The target is a MIP18 family-like domain-containing protein from Bacteria candidate phyla.

Target sequence: MRTEEEVIEILQMIIDPEVAMDIWTLGLVRKINIIDEKNICFVITYTSQMCPAGPAIQEAIRNEMLNIGFEHATIEVTFDPPWTMPEALKTMMGL

Starting nanobody binder, numbered sequentially along the chain: QVQLQESGGGLVQTGGSLRLSCKASGRTLDNYLVAWSRQAPGKQREFVASINLRVGTTYYSGSVKGRFTVSRDNAKETVYLQMNDLKPEDSAVYYCAALDVSDRDIKDEEDVYWGRGTQVTVSS

Predicted complex (target, then binder):
Amino acid sequence: MRTEEEVIEILQMIIDPEVAMDIWTLGLVRKINIIDEKNICFVITYTSQMCPAGPAIQEAIRNEMLNIGFEHATIEVTFDPPWTMPEALKTMMGL
Amino acid sequence: QVQLQESGGGLVQTGGSLRLSCKASGRTLDNYLVAWSRQAPGKQREFVASINLRVGTTYYSGSVKGRFTVSRDNAKETVYLQMNDLKPEDSAVYYCAALDVSDRDIKDEEDVYWGRGTQVTVSS
Repeated sequence: MRTEEEVIEILQMIIDPEVAMDIWTLGLVRKINIIDEKNICFVITYTSQMCPAGPAIQEAIRNEMLNIGFEHATIEVTFDPPWTMPEALKTMMGL
Repeated sequence: QVQLQESGGGLVQTGGSLRLSCKASGRTLDNYLVAWSRQAPGKQREFVASINLRVGTTYYSGSVKGRFTVSRDNAKETVYLQMNDLKPEDSAVYYCAALDVSDRDIKDEEDVYWGRGTQVTVSS
């Protein structure tokens, strides 16, 4: 059975093209629920409600979950609360 | 808990190269994002390059892309910045910073570990 840590590692490889940073470090992944060996669910957000990269990010998550052995990957998108850039990233990146 | 020490700075001619090191003590940086930034006198600190030590992905600012390379040693205790084709505008104090990205905790300014900086001076 896959661990949350293995899933988080993969999420760190999925880049938000609007911000040159992975979706995990940006704080876009709000919940990971590994239901069983074949089923996983995510709650994610985007940097804005009109994120044009949203479908590509979801597709990347689904494809990677299938690649590691899941049969179903369900993704819920929420904007409550709205996303803000983590202060640590702002500081490290000089923003 | 994590202490960072930069080294490798110095005086170099335009077109030259330097390699900076950022060495961690206290713990390994297995699950850390490590970034290089720089600050010239009278200017704001700016991002240079970063590496996610767990997965190996790297990011570069546009001003250094193609000239600088960030890398790590096998033990993930040292991160390097190879700086080639140096220019006078690269002159600055260079800092490394580290942030643990292994969990989903919201990361704040106090979660960032900083080194003390190393001076790079590029002469004309």

All structures and binding outcomes here are computed predictions, and none has been measured.

Problem: How does the starting binder, our first baseline, respond to A35Y in CDR1, V55H in CDR2, and A97L and K107V in CDR3?

Solution: Predicted affinity falls sharply, and no reliable complex emerges. In the baseline, binder V55 rests against target E9, Q12 and M13, while binder A35 and A97 lie by target M92. Enlarging both alanines may crowd that methionine, but without a dependable structure this is conjecture.

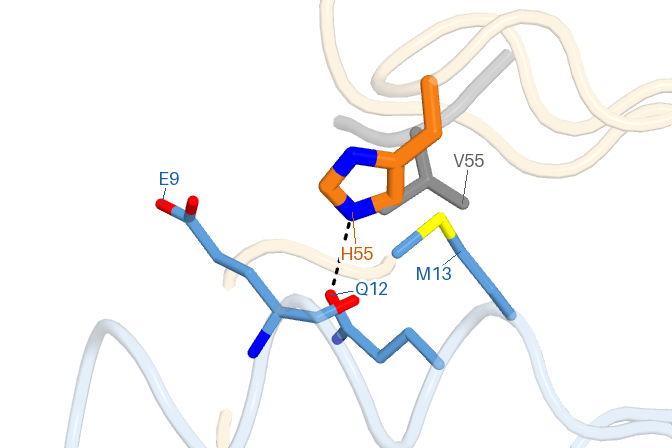
V55H beside target E9, Q12 and M13, with the old side chain gray, the new one orange and target residues blue. Here and below, any dashes link polar atoms that lie close in one sampled model; the text goes by what most predictions agree on, which may be fewer bonds.

Problem: What happens with L33I in CDR1, R54H in CDR2, and L99W and D108E in CDR3?

Solution: The design scores far below the baseline. Binder position 33 trades target M21 and M92 for T25, and position 54 loses its salt bridges to target E5 and E9. Binder W99 reaches more of the target than leucine does, but binder K107 loses its backbone hydrogen bonds to target E87 and A88. The bulky ring may displace neighboring contacts.

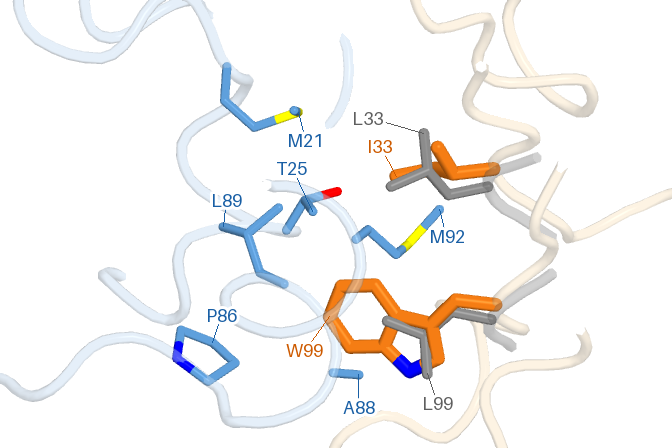
L99W and L33I with target M21, T25, A88, L89 and M92.

Problem: How do R54Y, V55I and T57N in CDR2 fare alongside L99F in CDR3?

Solution: They underperform badly in silico. The mutations remove binder R54's charge, which pairs with target E5 and E9, and enlarge binder L99, which sits against target A88 and M92. The complex is too uncertain to show which change matters.

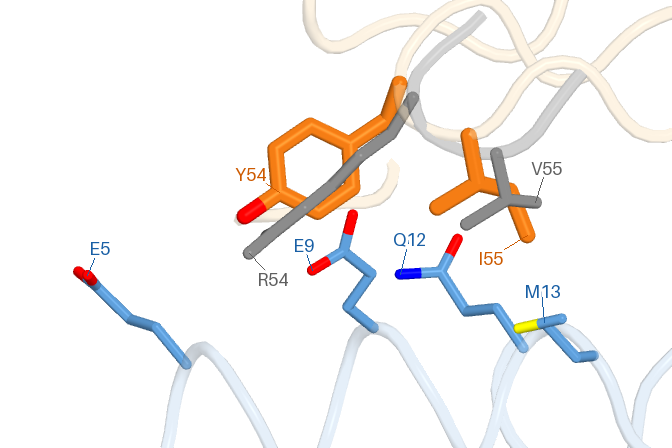
V55I and R54Y near target E5, E9, Q12 and M13.

Problem: What comes of D30R in CDR1 with D103T, R104P and D108G in CDR3?

Solution: Predicted affinity rises, and this design becomes the baseline. Binder P104 keeps the contact with target W24 but gives up arginine's salt bridge to target E4 and hydrogen bond to the backbone of target R30. The other mutated positions make little or no contact, so contacts do not explain the gain. Removing three aspartates may reduce repulsion from an acidic target, and proline may stiffen the loop.

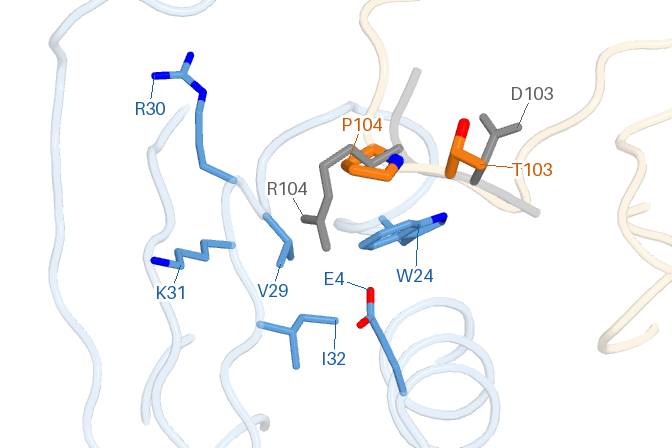
R104P and D103T with target E4, W24 and R30.

Problem: Does the baseline benefit from L33F in CDR1, R54A in CDR2, and V101I and V112I in CDR3?

Solution: The combination is predicted to be tolerated, with no clear gain, and is not kept. Where leucine meets only target M92, binder F33 also reaches target M21, T25, L89 and M93. Binder I112 adds target T91, but A54 forfeits the salt bridges to target E5 and E9. Gains and losses may cancel.

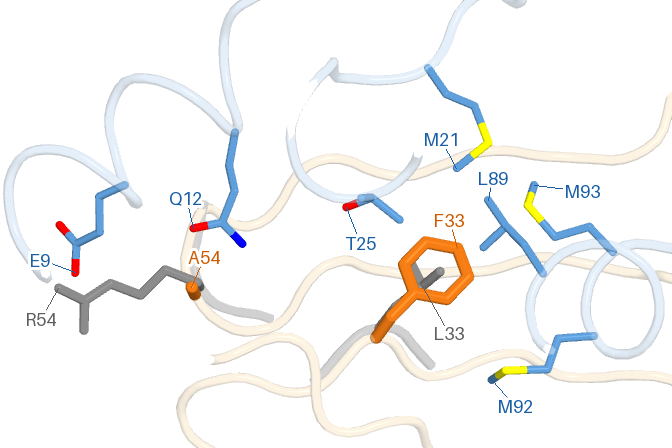
L33F and R54A with target E9, Q12, M21, L89, M92 and M93.

Problem: What does N52V in CDR2 do alone?

Solution: It outperforms the baseline in silico and is carried forward. Asparagine hydrogen-bonds to target Q12, whereas valine only grazes target Q12, D22 and T25. The contacts offer no obvious reason, though a small nonpolar group may be cheaper to shield from water here than an amide.

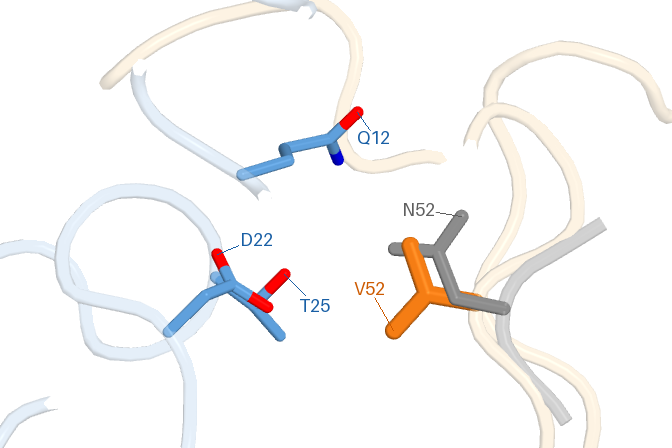
N52V among target Q12, D22 and T25.

Problem: What is the effect of K107R, which preserves a positive charge in CDR3?

Solution: Predicted affinity is lower. Either residue hydrogen-bonds through its backbone to the backbone of target E87 and A88, so arginine adds nothing there. Meanwhile, binder E109 loses a hydrogen bond to target T91, perhaps because the larger side chain disturbs the loop.

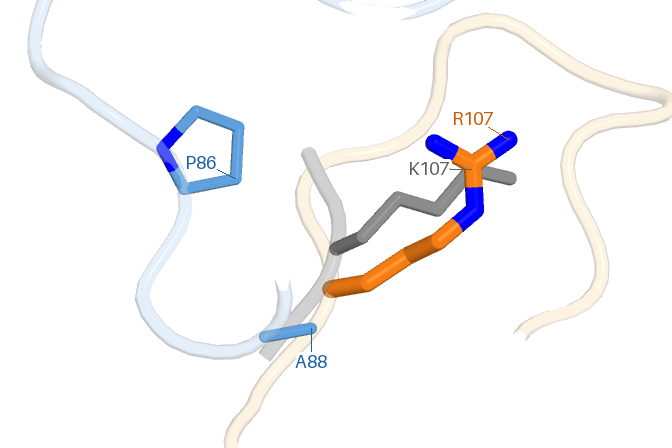
K107R beside target P86 and A88.

Problem: How do L33F, R54A and V101I fare when joined by T57R in CDR2?

Solution: This design scores above the baseline and replaces it. Binder F33 again fills the methionine-rich patch, A54 gives up the salt bridge to target E5, and I101 leans against target W24. Whereas threonine only brushes target Q12, binder R57 hydrogen-bonds to the backbone of target Q12 and M13 and lies along M13 and I15. Binder N31 also gains a hydrogen bond to target Q12.

R57 plausibly helps, but it is not isolated: compared with the earlier L33F and R54A design, this one also carries V52 and lacks V112I.

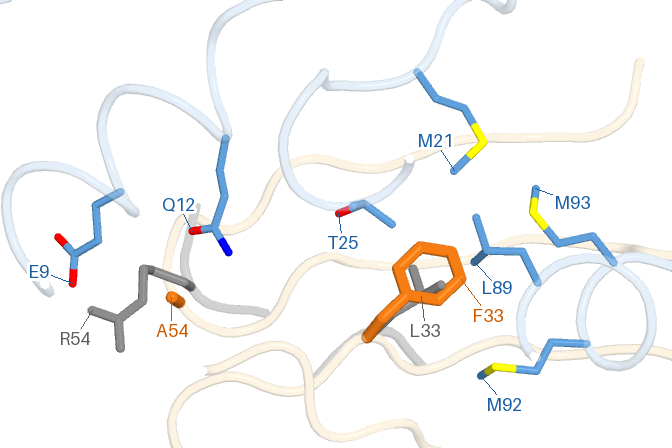
L33F and R54A with target E9, Q12, M21, T25, L89, M92 and M93.

Problem: What follows from A54V and R57D in CDR2 with I101L and T103A in CDR3?

Solution: Predicted affinity falls. Binder D57 loses arginine's backbone hydrogen bonds and brings a negative charge close to target D22, a likely source of repulsion. Binder L101 shifts its side-chain contact from target W24 to T25, and framework residue R45 of the binder loses its hydrogen bonds to target T91.

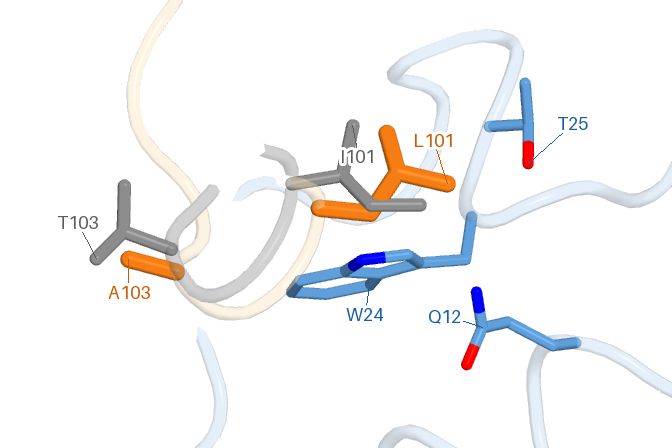
I101L and T103A near target Q12, W24 and T25.

Problem: How does V52Y, an aromatic mutation in CDR2, compare?

Solution: It underperforms the baseline in silico. Tyrosine exchanges valine's contact with target Q12 for packing and hydrogen bonds with target D22 and T25. However, binder F33 loses target M21 and T25, and binder Y59 loses its bond to the backbone of target D22. The ring seems to compete with its neighbors for space.

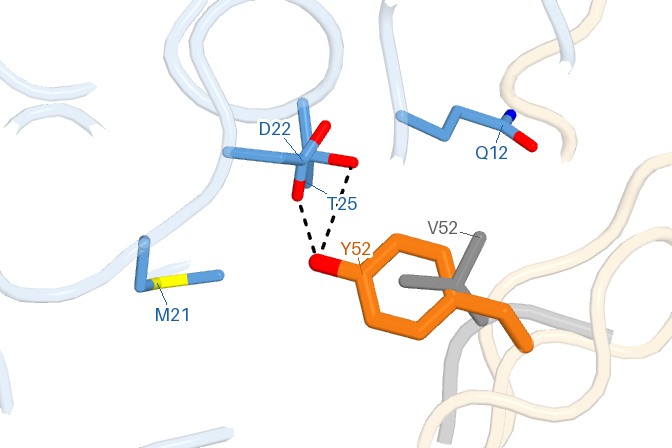
V52Y with target Q12, M21, D22 and T25.

Problem: What changes when A54M lengthens a CDR2 side chain?

Solution: Predicted affinity is about the same, so A54 stays. Methionine reaches target E5, I8 and E9 on a helix that alanine scarcely meets. That may be offset elsewhere, since binder R57 no longer packs against target M13, nor binder I101 against target W24.

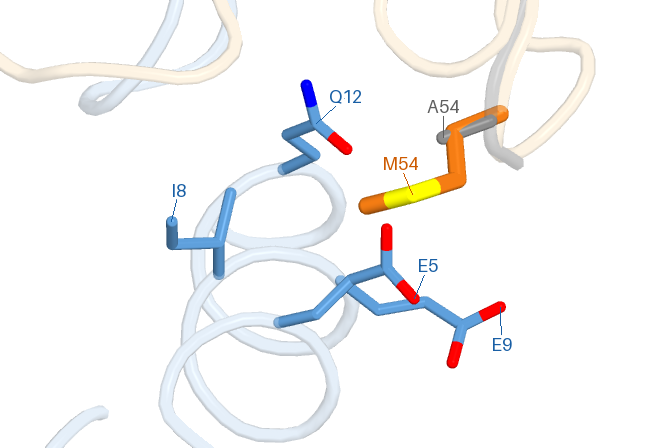
A54M along target E5, I8, E9 and Q12.

Problem: What happens when R57W exchanges charge for an aromatic ring in CDR2?

Solution: The design scores level with the baseline, which keeps R57. Tryptophan still hydrogen-bonds to the backbone of target Q12 and covers target M13 and I15, adding D22, although binder R45 loses its bonds to target T91. This suggests that reach and a hydrogen-bond donor can serve here without a positive charge.

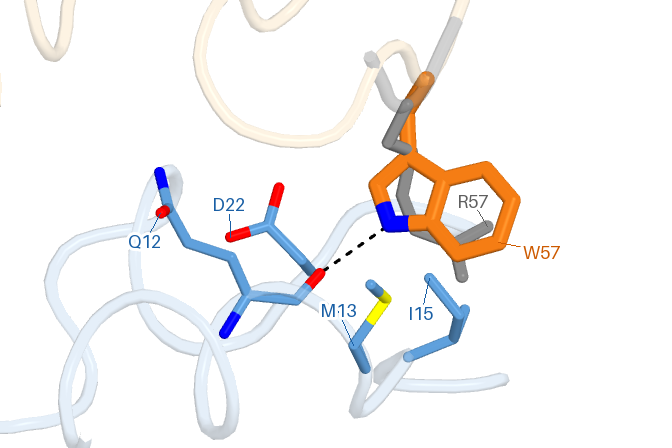
R57W with target Q12, M13, I15 and D22.

Problem: How does the binder respond to I101F in CDR3?

Solution: The mutation is predicted to be damaging. Phenylalanine keeps the backbone hydrogen bond and packing with target W24 and adds target T25. Yet binder F33 loses target M21, and binder R57 stops packing against target M13, suggesting that the ring nudges other contacts out of place.

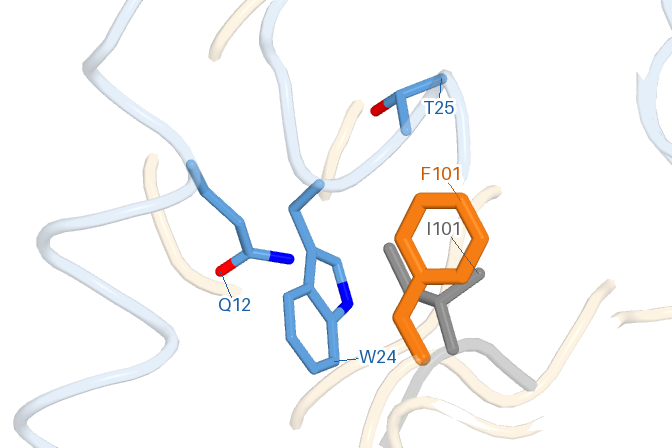
I101F beside target Q12, W24 and T25.

Problem: What do N31S and F33I in CDR1, Y59W in CDR2 and T103G in CDR3 do together?

Solution: Predicted affinity is much lower. Binder I33 retains only target M92 from phenylalanine's broad patch, and S31 loses the hydrogen bond to target Q12. Binder W59 stays on target M21 but swaps its bonds to target D22 for one to the backbone of target A20. Any of these changes could contribute.

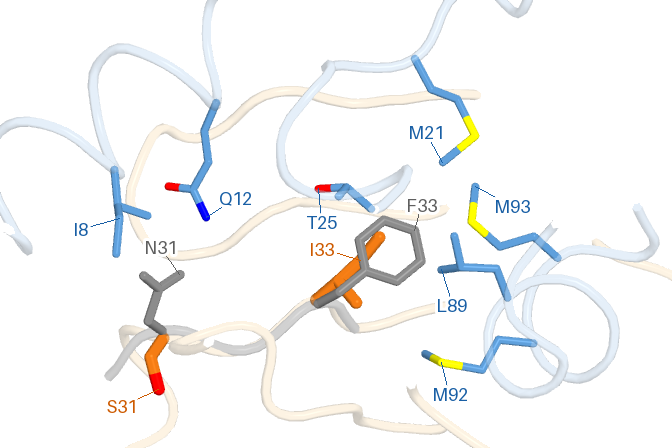
F33I and N31S with target Q12, M21, T25, L89, M92 and M93.

Problem: Does G108R in CDR3 make a difference?

Solution: It is predicted to be tolerated, and the baseline stands. Like glycine, arginine only skims target E87 and A88. It forms no salt bridge with the nearby glutamate, which may explain why the added charge brings no gain.

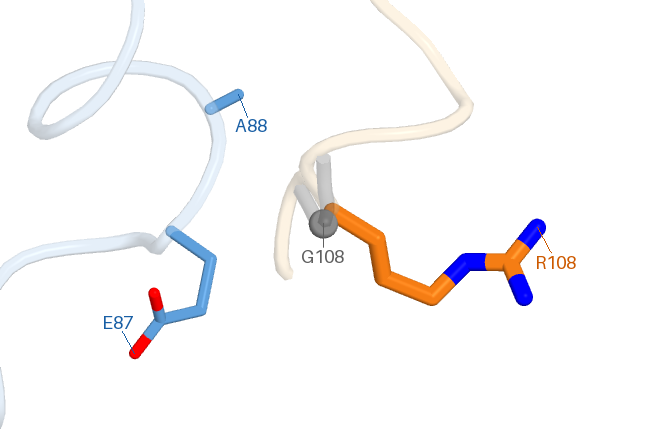
G108R near target E87 and A88.

Problem: Where do N31G and A35G in CDR1, R57K in CDR2 and I101K in CDR3 lead?

Solution: The design scores far below the baseline. The glycines give up the hydrogen bond to target Q12 and most contact with target M92. Binder K101 still contacts target W24, but K57 loses arginine's bonds to the target backbone and only brushes target I15. Lysine keeps the charge, yet lacks arginine's flat, multiple-donor tip.

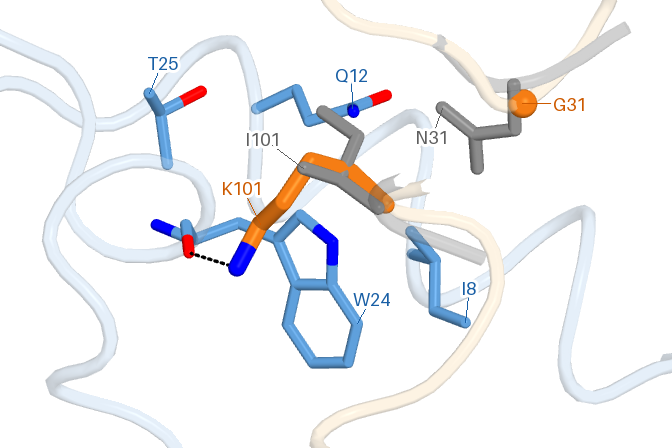
I101K and N31G with target I8, Q12, W24 and T25.

Problem: What results from V55I and R57P in CDR2 with A97V and I101V in CDR3?

Solution: Predicted affinity falls steeply. Binder I55 and V97 keep their predecessors' partners, but P57 has no donor for the backbone of target Q12 and M13, and V101 loses side-chain contact with target W24. Proline may also distort CDR2, though its share of the loss is unknown.

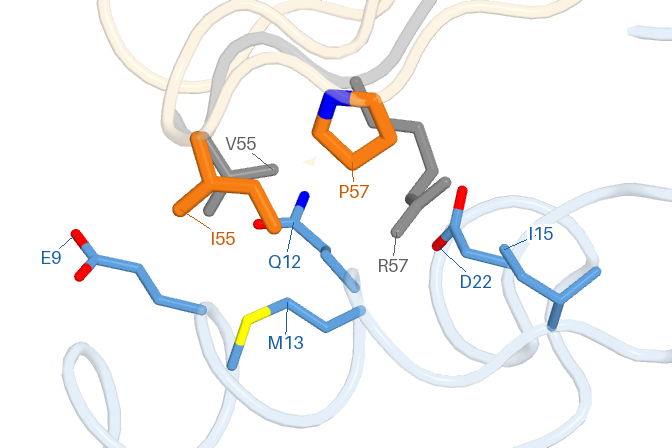
V55I and R57P with target E9, Q12, M13, I15 and D22.

Problem: How do N31S in CDR1, A54G and Y59E in CDR2, and I101F in CDR3 perform?

Solution: They underperform by a wide margin in silico. Binder E59 loses tyrosine's packing against target M21 and hydrogen bonds to target D22, and its charge probably suits that acidic loop poorly. Binder S31 again lacks the bond to target Q12, and I101F is already predicted to be damaging alone.

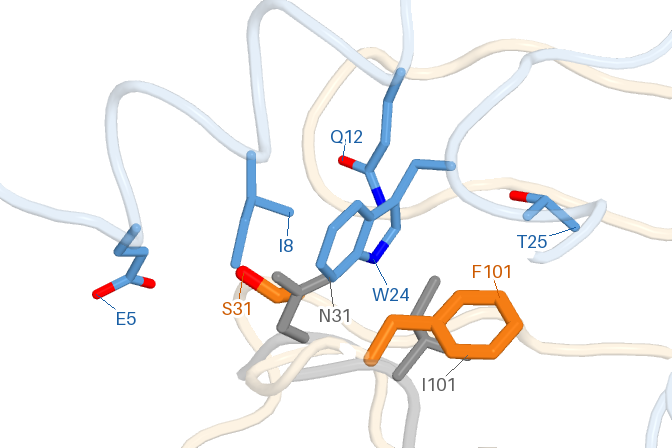
I101F and N31S with target E5, I8, Q12, W24 and T25.

Problem: What is the effect of A35R in CDR1, Y59A in CDR2, and L99F and S102E in CDR3?

Solution: The set is predicted to be severely damaging, and the complex cannot be modelled reliably. Binder A35 and L99 both contact target M92 in the baseline, so larger residues may clash there. Y59A also removes the side chain that engages target M21 and D22, but the causes cannot be separated.

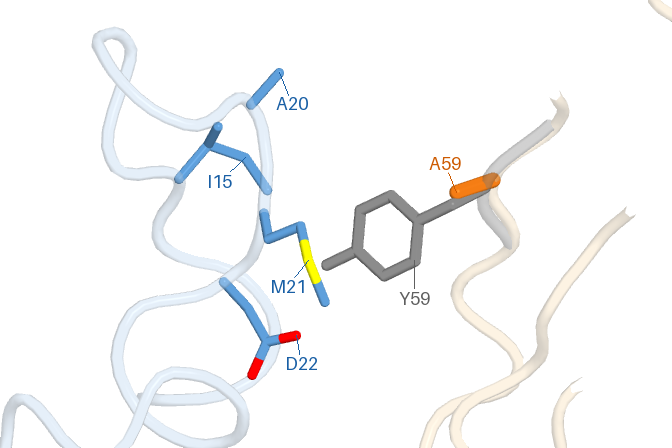
Y59A, laid onto the earlier design's pose, with target I15, A20, M21 and D22.

The best design overall carries D30R, L33F, N52V, R54A, T57R, V101I, D103T, R104P and D108G. It scores far above the starting binder, and its interface is predicted with confidence.

Final sequence: QVQLQESGGGLVQTGGSLRLSCKASGRTLRNYFVAWSRQAPGKQREFVASIVLAVGRTYYSGSVKGRFTVSRDNAKETVYLQMNDLKPEDSAVYYCAALDISTPDIKGEEDVYWGRGTQVTVSS

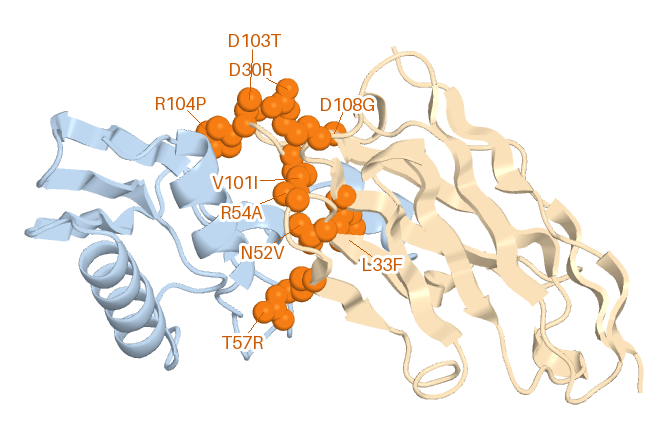
The final complex, with the target pale blue, the binder pale orange and side chains that differ from the start as orange spheres.

The predictions favor a binder that wraps target M92 and its neighbors in closely fitted nonpolar side chains: F33, small A35 and A97, L99, V112, and framework F47 and W114. Every design that enlarges binder position 35, 97 or 99 fares much worse, though always alongside other mutations. Beside this patch, binder R45 and E109 meet target T91, and the backbone of binder K107 pairs with target E87 and A88.

Around target Q12, M13 and I15, the predictions favor N31 as a hydrogen-bond partner, compact valines at binder positions 52 and 55, and a large donor, arginine or tryptophan, at 57. Binder Y59 supplies a ring for target M21 and hydrogen bonds for target D22, while binder I101 and P104 cover target W24. Binder positions 54 and 108 appear more permissive.

The changes to avoid are aromatic bulk at binder positions 52 and 101, arginine at 107, and probably acidic residues near target D22. An added contact is no assurance of higher predicted affinity when it comes at the cost of existing ones.